User: A phenylalanine sits on the face of the β-sheet that forms this site, on ribosome hibernation promoting factor from Atribacterota. How does this 74-residue minibinder meet it?

Target: MEIVVRGKNVEITDFIRDHVTKKLAKLERFFKRILDVTVHFYSERGRIKVEVTMTASGVVLRGEGEGPDWRTAFDEVLEKLERQVKRHKEKLERKGLLRKEELVTLEEIPGETEEEMKVSDRVVKVKEFILRPMSLEDAILQMELLGHTFFVFKDLERERVQVVYKRKDGNYGLIDLVY

Starting binder: GEEIVRIYYLPPRRFGNYEIDLTLIQIGKHRFIIGFYEGDPILVFNLNKREFISLSEEFYPFRDEFREVALEYQ

Predicted structure:
């Protein structure tokens, strides 16, 4: 995360820069990647004003604050940014309401064994398979033959454990299970 | 010997209005949580290392909640 702190008629001391940087860095945990942060302090008519613009992963957060000193102005903008982060999380929640829920159904194919038992209140079903070395092409075929939405296998070339899954668009995705 | 893959299908968990299907995959001593939203894998978590292998960008605000839920299955 790169933070630029600038002042117009406001002296940007190392203490101000360090404080601002430390406080804004706490917001980083809410985003996969923050591209940049710009902080502008300026003095106008005897008051300190601050504008913060934070650009992260397709989202722009912006806040303004003012007060008799730099800390009061910055505390106001920080509170506004924190609320915007909370609202961003809430928007993701609402977006989830617009998608339909679908149950994953597993079908059994001759030569495969499925044991369905409730081990505890926290486990619905258990399945066991032998982890087999195979090509991705063969793993896809096995997944389709079993009627599964995903399949765990060991890649022949690099001996890495992978999960292949069927995407909604009919193509396939691949996950590396890194030990 | 041959390694066994054991797949535990777990009850769905809600994060706000998102319902996430959870699956625990065990291969020997290695344990992973994969979370699916509407059939798409949105998170992969290594329980042994307590680290995300992947987490979909749009779900990143729920990272701490996903970690807490995953660690219930350690």
């Amino acid at each position: 995360m790169e933070i630029v702190v600038r002042g117009k008629n406001v002296e940007i001391t190392d203490f101000i820069r360090d404080h601002v940087t430390k406080k804004l860095a706490k917001l980083e945990r809410f985003f996969k990647r923050i591209l940049d942060v710009t902080v502008h302090f300026y003095s106008e008519r005897g008051r300190i004003k601050v504008e913060v613009t934070m650009t992260a992963s397709g989202v722009v957060l912006r806040g303004e604050g003012e007060g008799p000193d730099w800390r009061t102005a910055f505390d106001e903008v920080l509170e506004k940014l924190e609320r915007q982060v909370k609202r961003h999380k809430e928007k993701l929640e609402r977006k989830g309401l617009l998608r339909k829920e679908e149950l994953v159904t597993l079908e059994e194919i001759p030569g495969e064994t499925e044991e369905e038992m409730k081990v505890s209140d926290r486990v619905v079903k258990v399945k066991e398979f032998i982890l087999r070395p195979m090509s991705l092409e063969d793993a896809i075929l096995q997944m389709e033959l079993l009627g599964h939405t995903f399949f765990v296998f060991k890649d022949l070339e690099r001996e890495r454990v992978q999960v292949v899954y069927k995407r909604k668009d009919g193509n396939y995705g691949l996950i590396d299970l890194v030990y | 010997g041959e390694e066994i893959v054991r797949i535990y299908y777990l009850p769905p968990r809600r994060f706000g209005n998102y319902e996430i299907d959870l699956t625990l995959i065990q291969i020997g001593k290695h344990r992973f949580i994969i979370g699916f939203y509407e059939g798409d894998p949105i998170l992969v978590f290594n329980l042994n290392k307590r680290e995300f292998i992947s987490l979909s960008e749009e779900f990143y605000p729920f990272r701490d909640e996903f970690r807490e839920v995953a660690l219930e299955y350690q």

Reply: All structures and binding effects here are computed, not measured. The phenylalanine, target Phe150, touches binder Ile7, Tyr9 and Phe36. The binder's first strand pairs with the target strand running from Val124 to Ile130, while later binder strands cover the target's C-terminal stretch, Ile175 to Tyr179. This design is the initial baseline.

User: What does Y9Q do in the binder's first strand?

Reply: It is predicted to be tolerated. Tyr9 makes backbone hydrogen bonds with target Val124 and Lys125 and rests against Lys125, Lys127 and Phe150. Glutamine keeps the bond to Lys125 and touches Val124, so the ring's contacts seem dispensable here. Without a gain, the mutation is not kept.

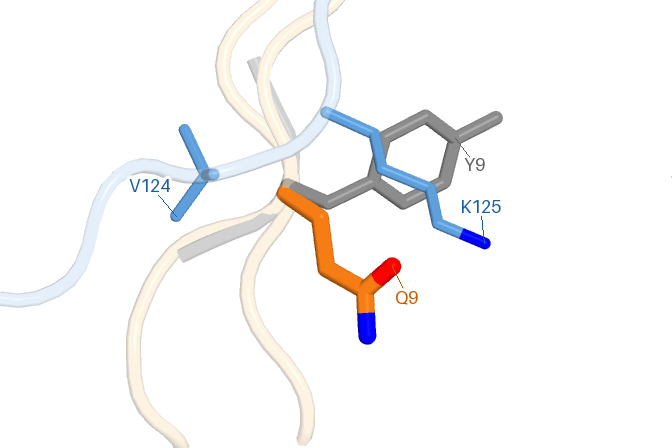
Y9Q beside target Val124 and Lys125, with the old side chain gray, the new one orange and target residues blue. Here and below, any dashes link polar atoms that lie close in one sampled model; the text follows the consensus of the predictions, so the two can differ.

User: And E72Q, in the binder's helix?

Reply: Predicted affinity is about the same. Glu72 forms a salt bridge with target Arg122, whereas neutral glutamine hydrogen-bonds to that arginine through its backbone. The charge pair may contribute little, and the baseline keeps Glu72.

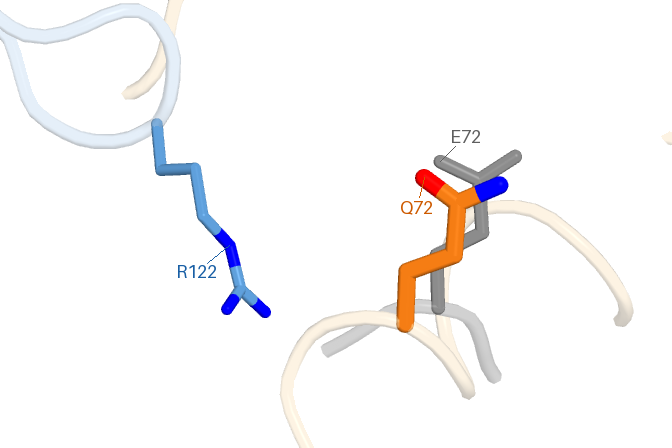
E72Q next to target Arg122.

User: How does the loop mutation Y60W fare?

Reply: It is predicted to be harmless but brings no benefit, so Tyr60 stays. Neither ring makes lasting contact with the target.

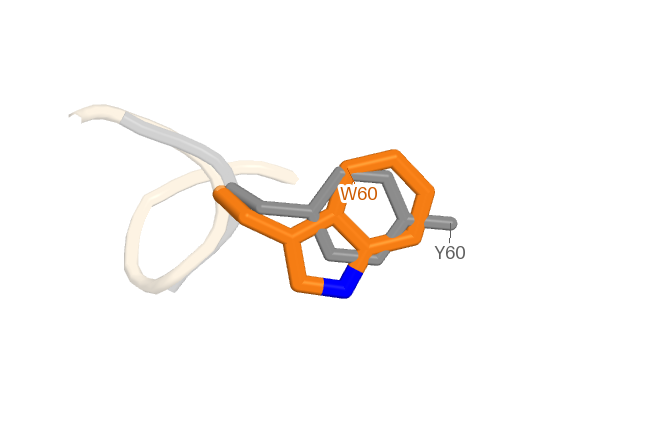
Y60W, with no target residue near enough to show.

User: What about P11K, just past the first strand?

Reply: The modelled interaction gets stronger, and this mutant becomes the baseline. Pro11 lies against target Arg122 and Val124. Lysine gives up the Val124 contact but still touches Arg122 and adds a backbone-to-backbone hydrogen bond with it. Proline lacks an amide hydrogen and restricts the chain, so replacing it probably lets the strand pairing extend. The gain may owe more to the backbone than to lysine's charge.

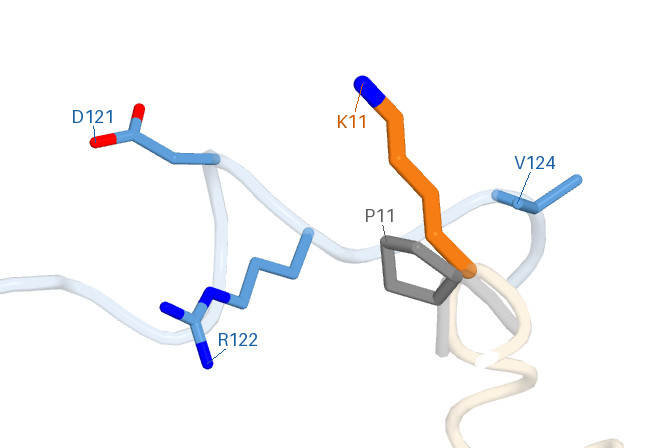
P11K with target Asp121, Arg122 and Val124.

User: What happens with H30Y, in the fourth strand?

Reply: Predicted affinity hardly moves. Histidine and tyrosine each set a ring against target Tyr179, apparently to similar effect. Elsewhere, binder Ile53 loses touch with target Leu177. His30 is retained.

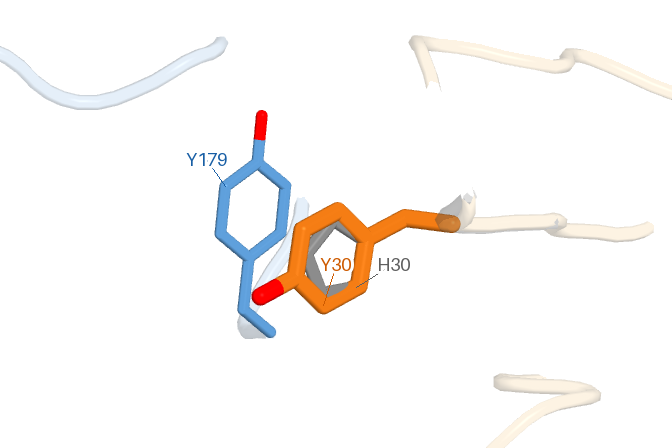
H30Y beside target Tyr179.

User: And L10W, back in the first strand?

Reply: This mutation is predicted to be tolerated. Tryptophan meets target Val123 as leucine does. Binder Lys11 gains contact with target Val124, while binder Ile53 parts from target Leu177 and Val178. The extra bulk yields no net advantage, so Leu10 remains.

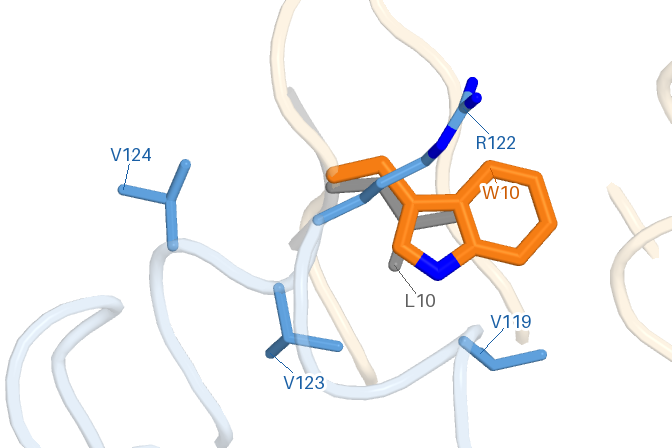
L10W among target Val119, Arg122, Val123 and Val124.

User: What does I53L do in the sixth strand?

Reply: Predicted affinity rises, and Leu53 joins Lys11 in the baseline. Isoleucine touches target Leu177 and Val178, whereas leucine in this mutant touches only Val178, so the contacts don't explain the gain. Leucine is similarly hydrophobic but branches farther from the backbone, which might fit this surface more comfortably.

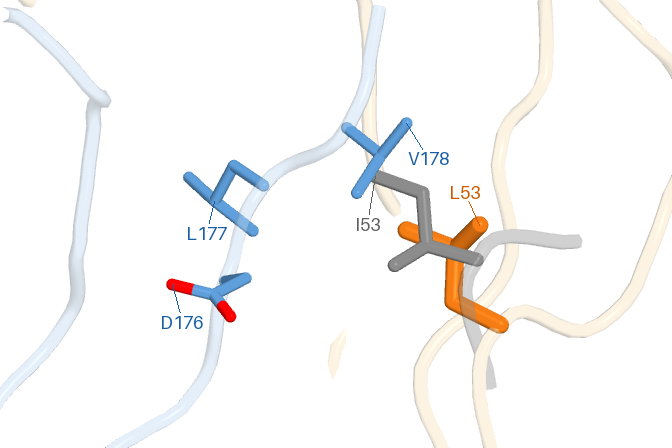
I53L alongside target Asp176, Leu177 and Val178.

User: How about P61K, in a binder loop?

Reply: It is predicted to be severely damaging, and Pro61 stays. Neither residue has a steady contact with the target, yet the binder shifts position. Binder Phe32 comes away from target Val178, and binder Asn46 and Lys49 lose their hydrogen bonds to the backbones of target Val178 and Tyr179, respectively. Proline's rigidity may maintain a binder shape that presents these residues to the target's C-terminus.

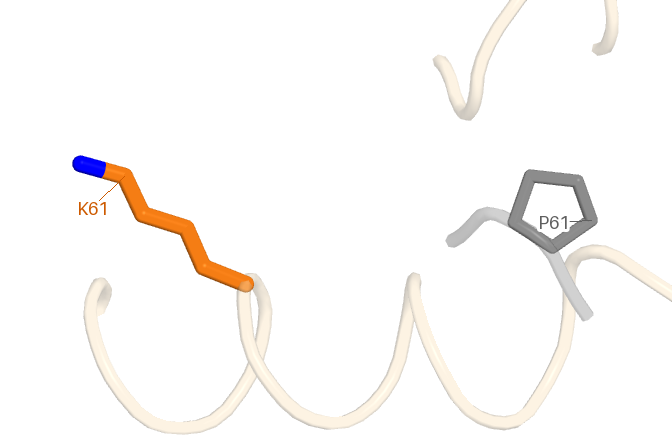
P61K, with no target residue within drawing range.

User: What comes of E72M in the helix?

Reply: The modelled interaction is about as strong as before, and the baseline stands. Methionine only grazes target Arg122, giving up glutamate's salt bridge. Together with E72Q, this suggests the bridge is worth little, as is common for charge pairs exposed to water.

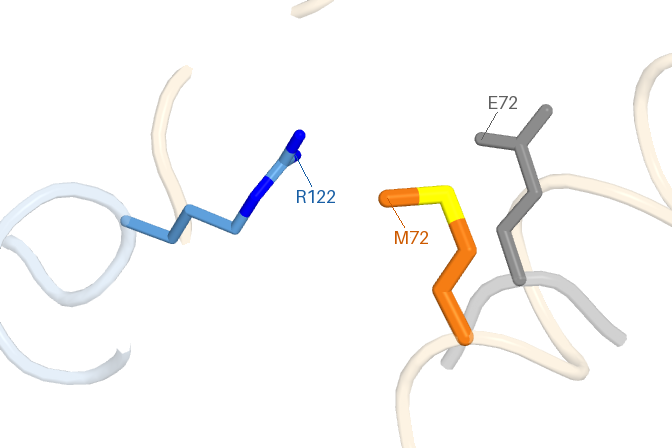
E72M near target Arg122.

User: And R6K, in the first strand?

Reply: The swap is predicted to be harmless. Arg6 lies against target Val126 and Glu128 and forms a salt bridge with the latter. Lysine, though also positive, keeps only a packing contact with Glu128, while binder Tyr73 picks up target Val119. This bridge also looks dispensable, but Arg6 is retained.

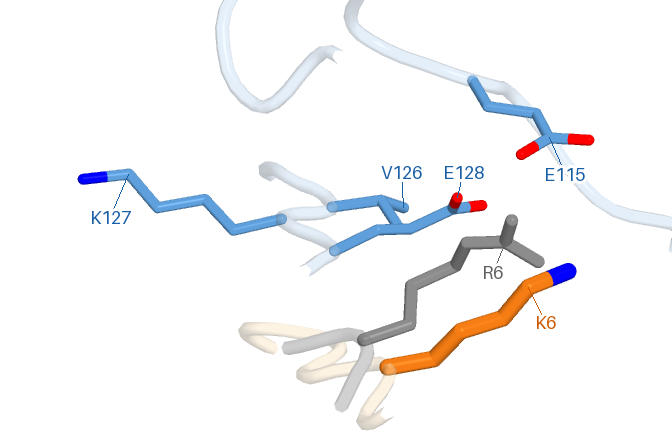
R6K with target Glu115, Val126, Lys127 and Glu128.

User: What is the effect of F36W, in the fourth strand?

Reply: Predicted affinity is higher, so Trp36 enters the baseline. Phe36 contacts target Phe150, and tryptophan keeps that contact while also reaching Tyr165. Its larger ring system probably helps by covering more of this aromatic patch. The gain comes even though binder Lys11 loses a hydrogen bond to the backbone of target Asp121.

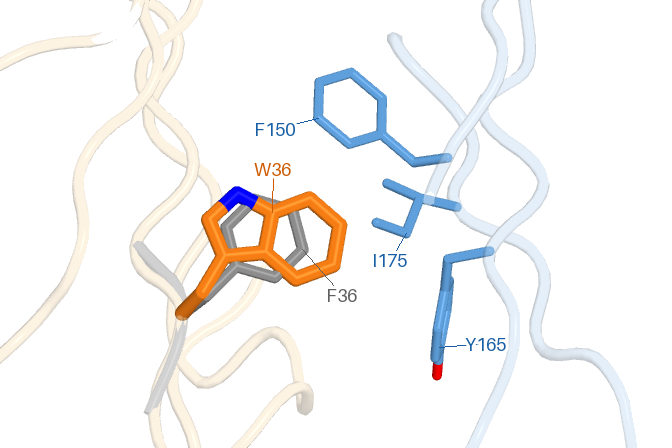
F36W with target Phe150, Tyr165 and Ile175.

User: How does H30Y fare with Leu53 and Trp36 present?

Reply: Again it is predicted to be tolerated, without benefit. Either ring rests on target Tyr179, and tyrosine finds no additional partner, so His30 stays.

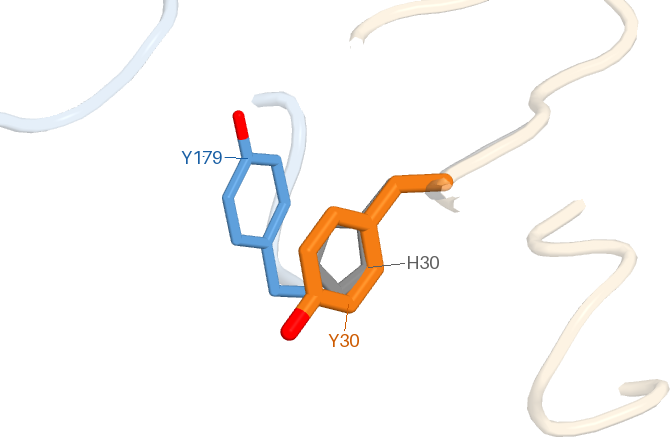
H30Y and target Tyr179.

User: What about Y18R, in the third strand?

Reply: Predicted affinity holds level. Neither tyrosine nor arginine steadily engages the target, which probably explains why the added charge matters so little. The baseline keeps Tyr18.

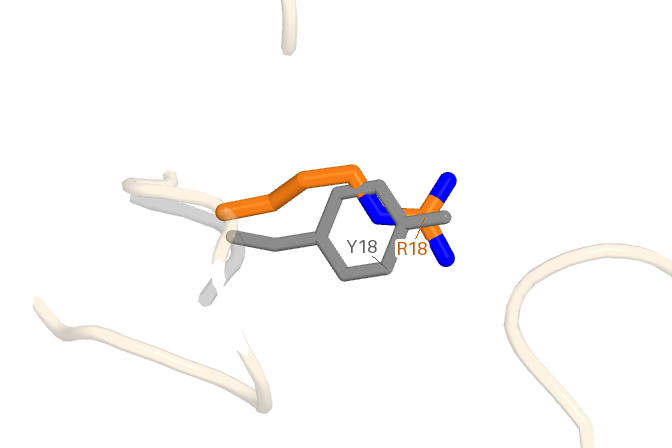
Y18R, with no target residue close enough to appear.

User: And Y73M, in the helix?

Reply: The modelled interaction is essentially unchanged in strength. Tyr73 touches target Val119 and Arg122, and methionine reaches only Arg122. Meanwhile, binder Lys11 regains its hydrogen bond to the backbone of target Asp121. The ring seems unnecessary, but the mutation is not adopted.

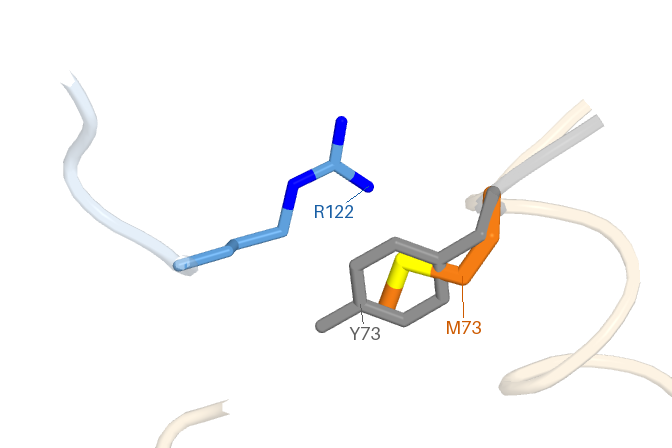
Y73M beside target Arg122.

User: What does E2R do near the binder's N-terminus?

Reply: This charge reversal is predicted to be harmless. Both side chains lean on target Ile130, a nonpolar partner unlikely to prefer either charge. Glu2 remains.

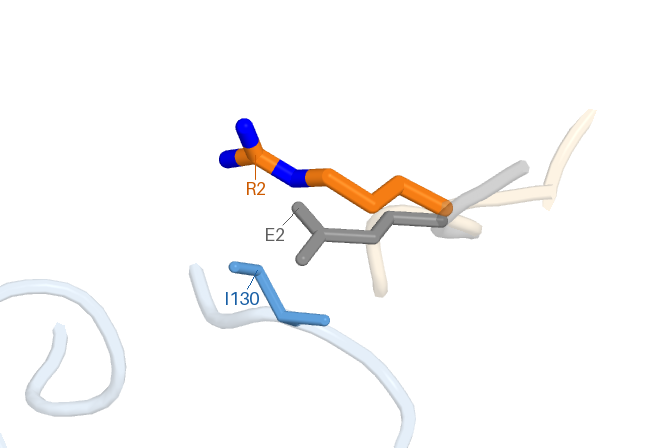
E2R next to target Ile130.

User: And Y60D, in the loop beside binder Pro61?

Reply: Predicted affinity stays about the same, so the baseline does too. Aspartate, like tyrosine, makes no lasting target contact, although binder Lys11 gains the hydrogen bond to target Asp121's backbone. With tryptophan also tolerated, this position appears insensitive to size and charge.

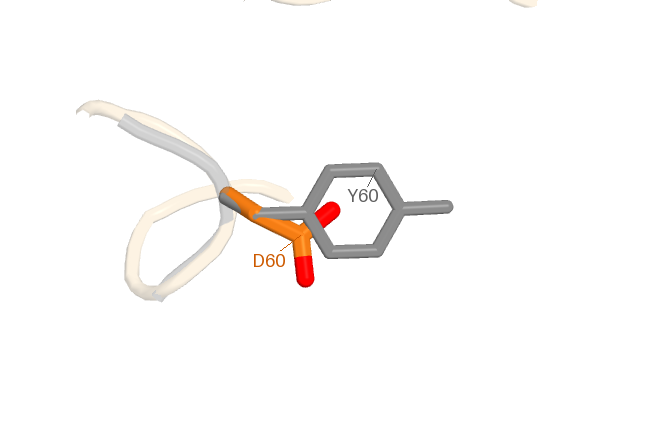
Y60D, with no target residue near enough to draw.

User: Which design is best overall?

Reply: The one carrying P11K, I53L and F36W. Its predicted affinity is far higher than the starting binder's, and its interface is modelled with confidence. In that model, binder Leu53 touches both target Leu177 and Val178.

Final binder: GEEIVRIYYLKPRRFGNYEIDLTLIQIGKHRFIIGWYEGDPILVFNLNKREFLSLSEEFYPFRDEFREVALEYQ

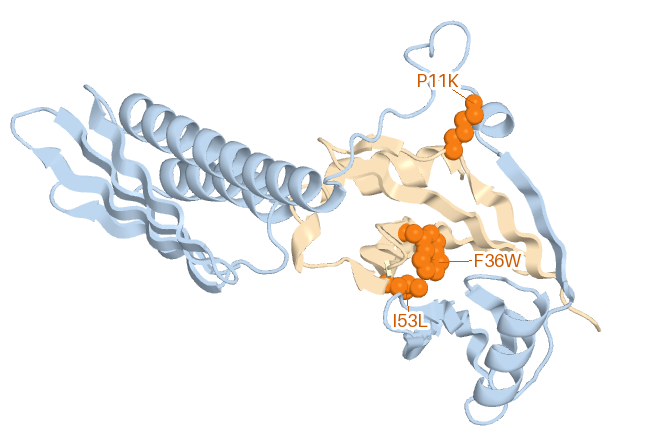
The whole final complex, with the target pale blue, the binder pale orange and the side chains from P11K, I53L and F36W as orange spheres.

User: So what does this target want from a binder?

Reply: The predictions favor extended backbone pairing, from binder Glu3 through Val5, Ile7 and Tyr9 to position 11, along the target from Leu131 back to Arg122. Position 11 does better with lysine than proline, probably because its backbone is free to hydrogen-bond.

They also favor a hydrophobic cover for the target's sheet: binder Val5, Ile7 and Ile25 around target Phe150 and Val152, and a large aromatic, binder Trp36, spanning target Phe150 and Tyr165. At the target's C-terminus, the favored arrangement has nonpolar packing from binder Phe32 and Leu53, with binder Asn46 and Lys49 bonding to the target backbone.

The salt bridges from binder positions 6 and 72 each appear optional, and the mutations at positions 2, 9, 10, 18, 30, 60 and 73 make little predicted difference. The thing to avoid is treating all prolines alike: the same lysine substitution that is predicted to be helpful at binder position 11 is predicted to be very harmful at Pro61, which seems to support the interface without touching the target.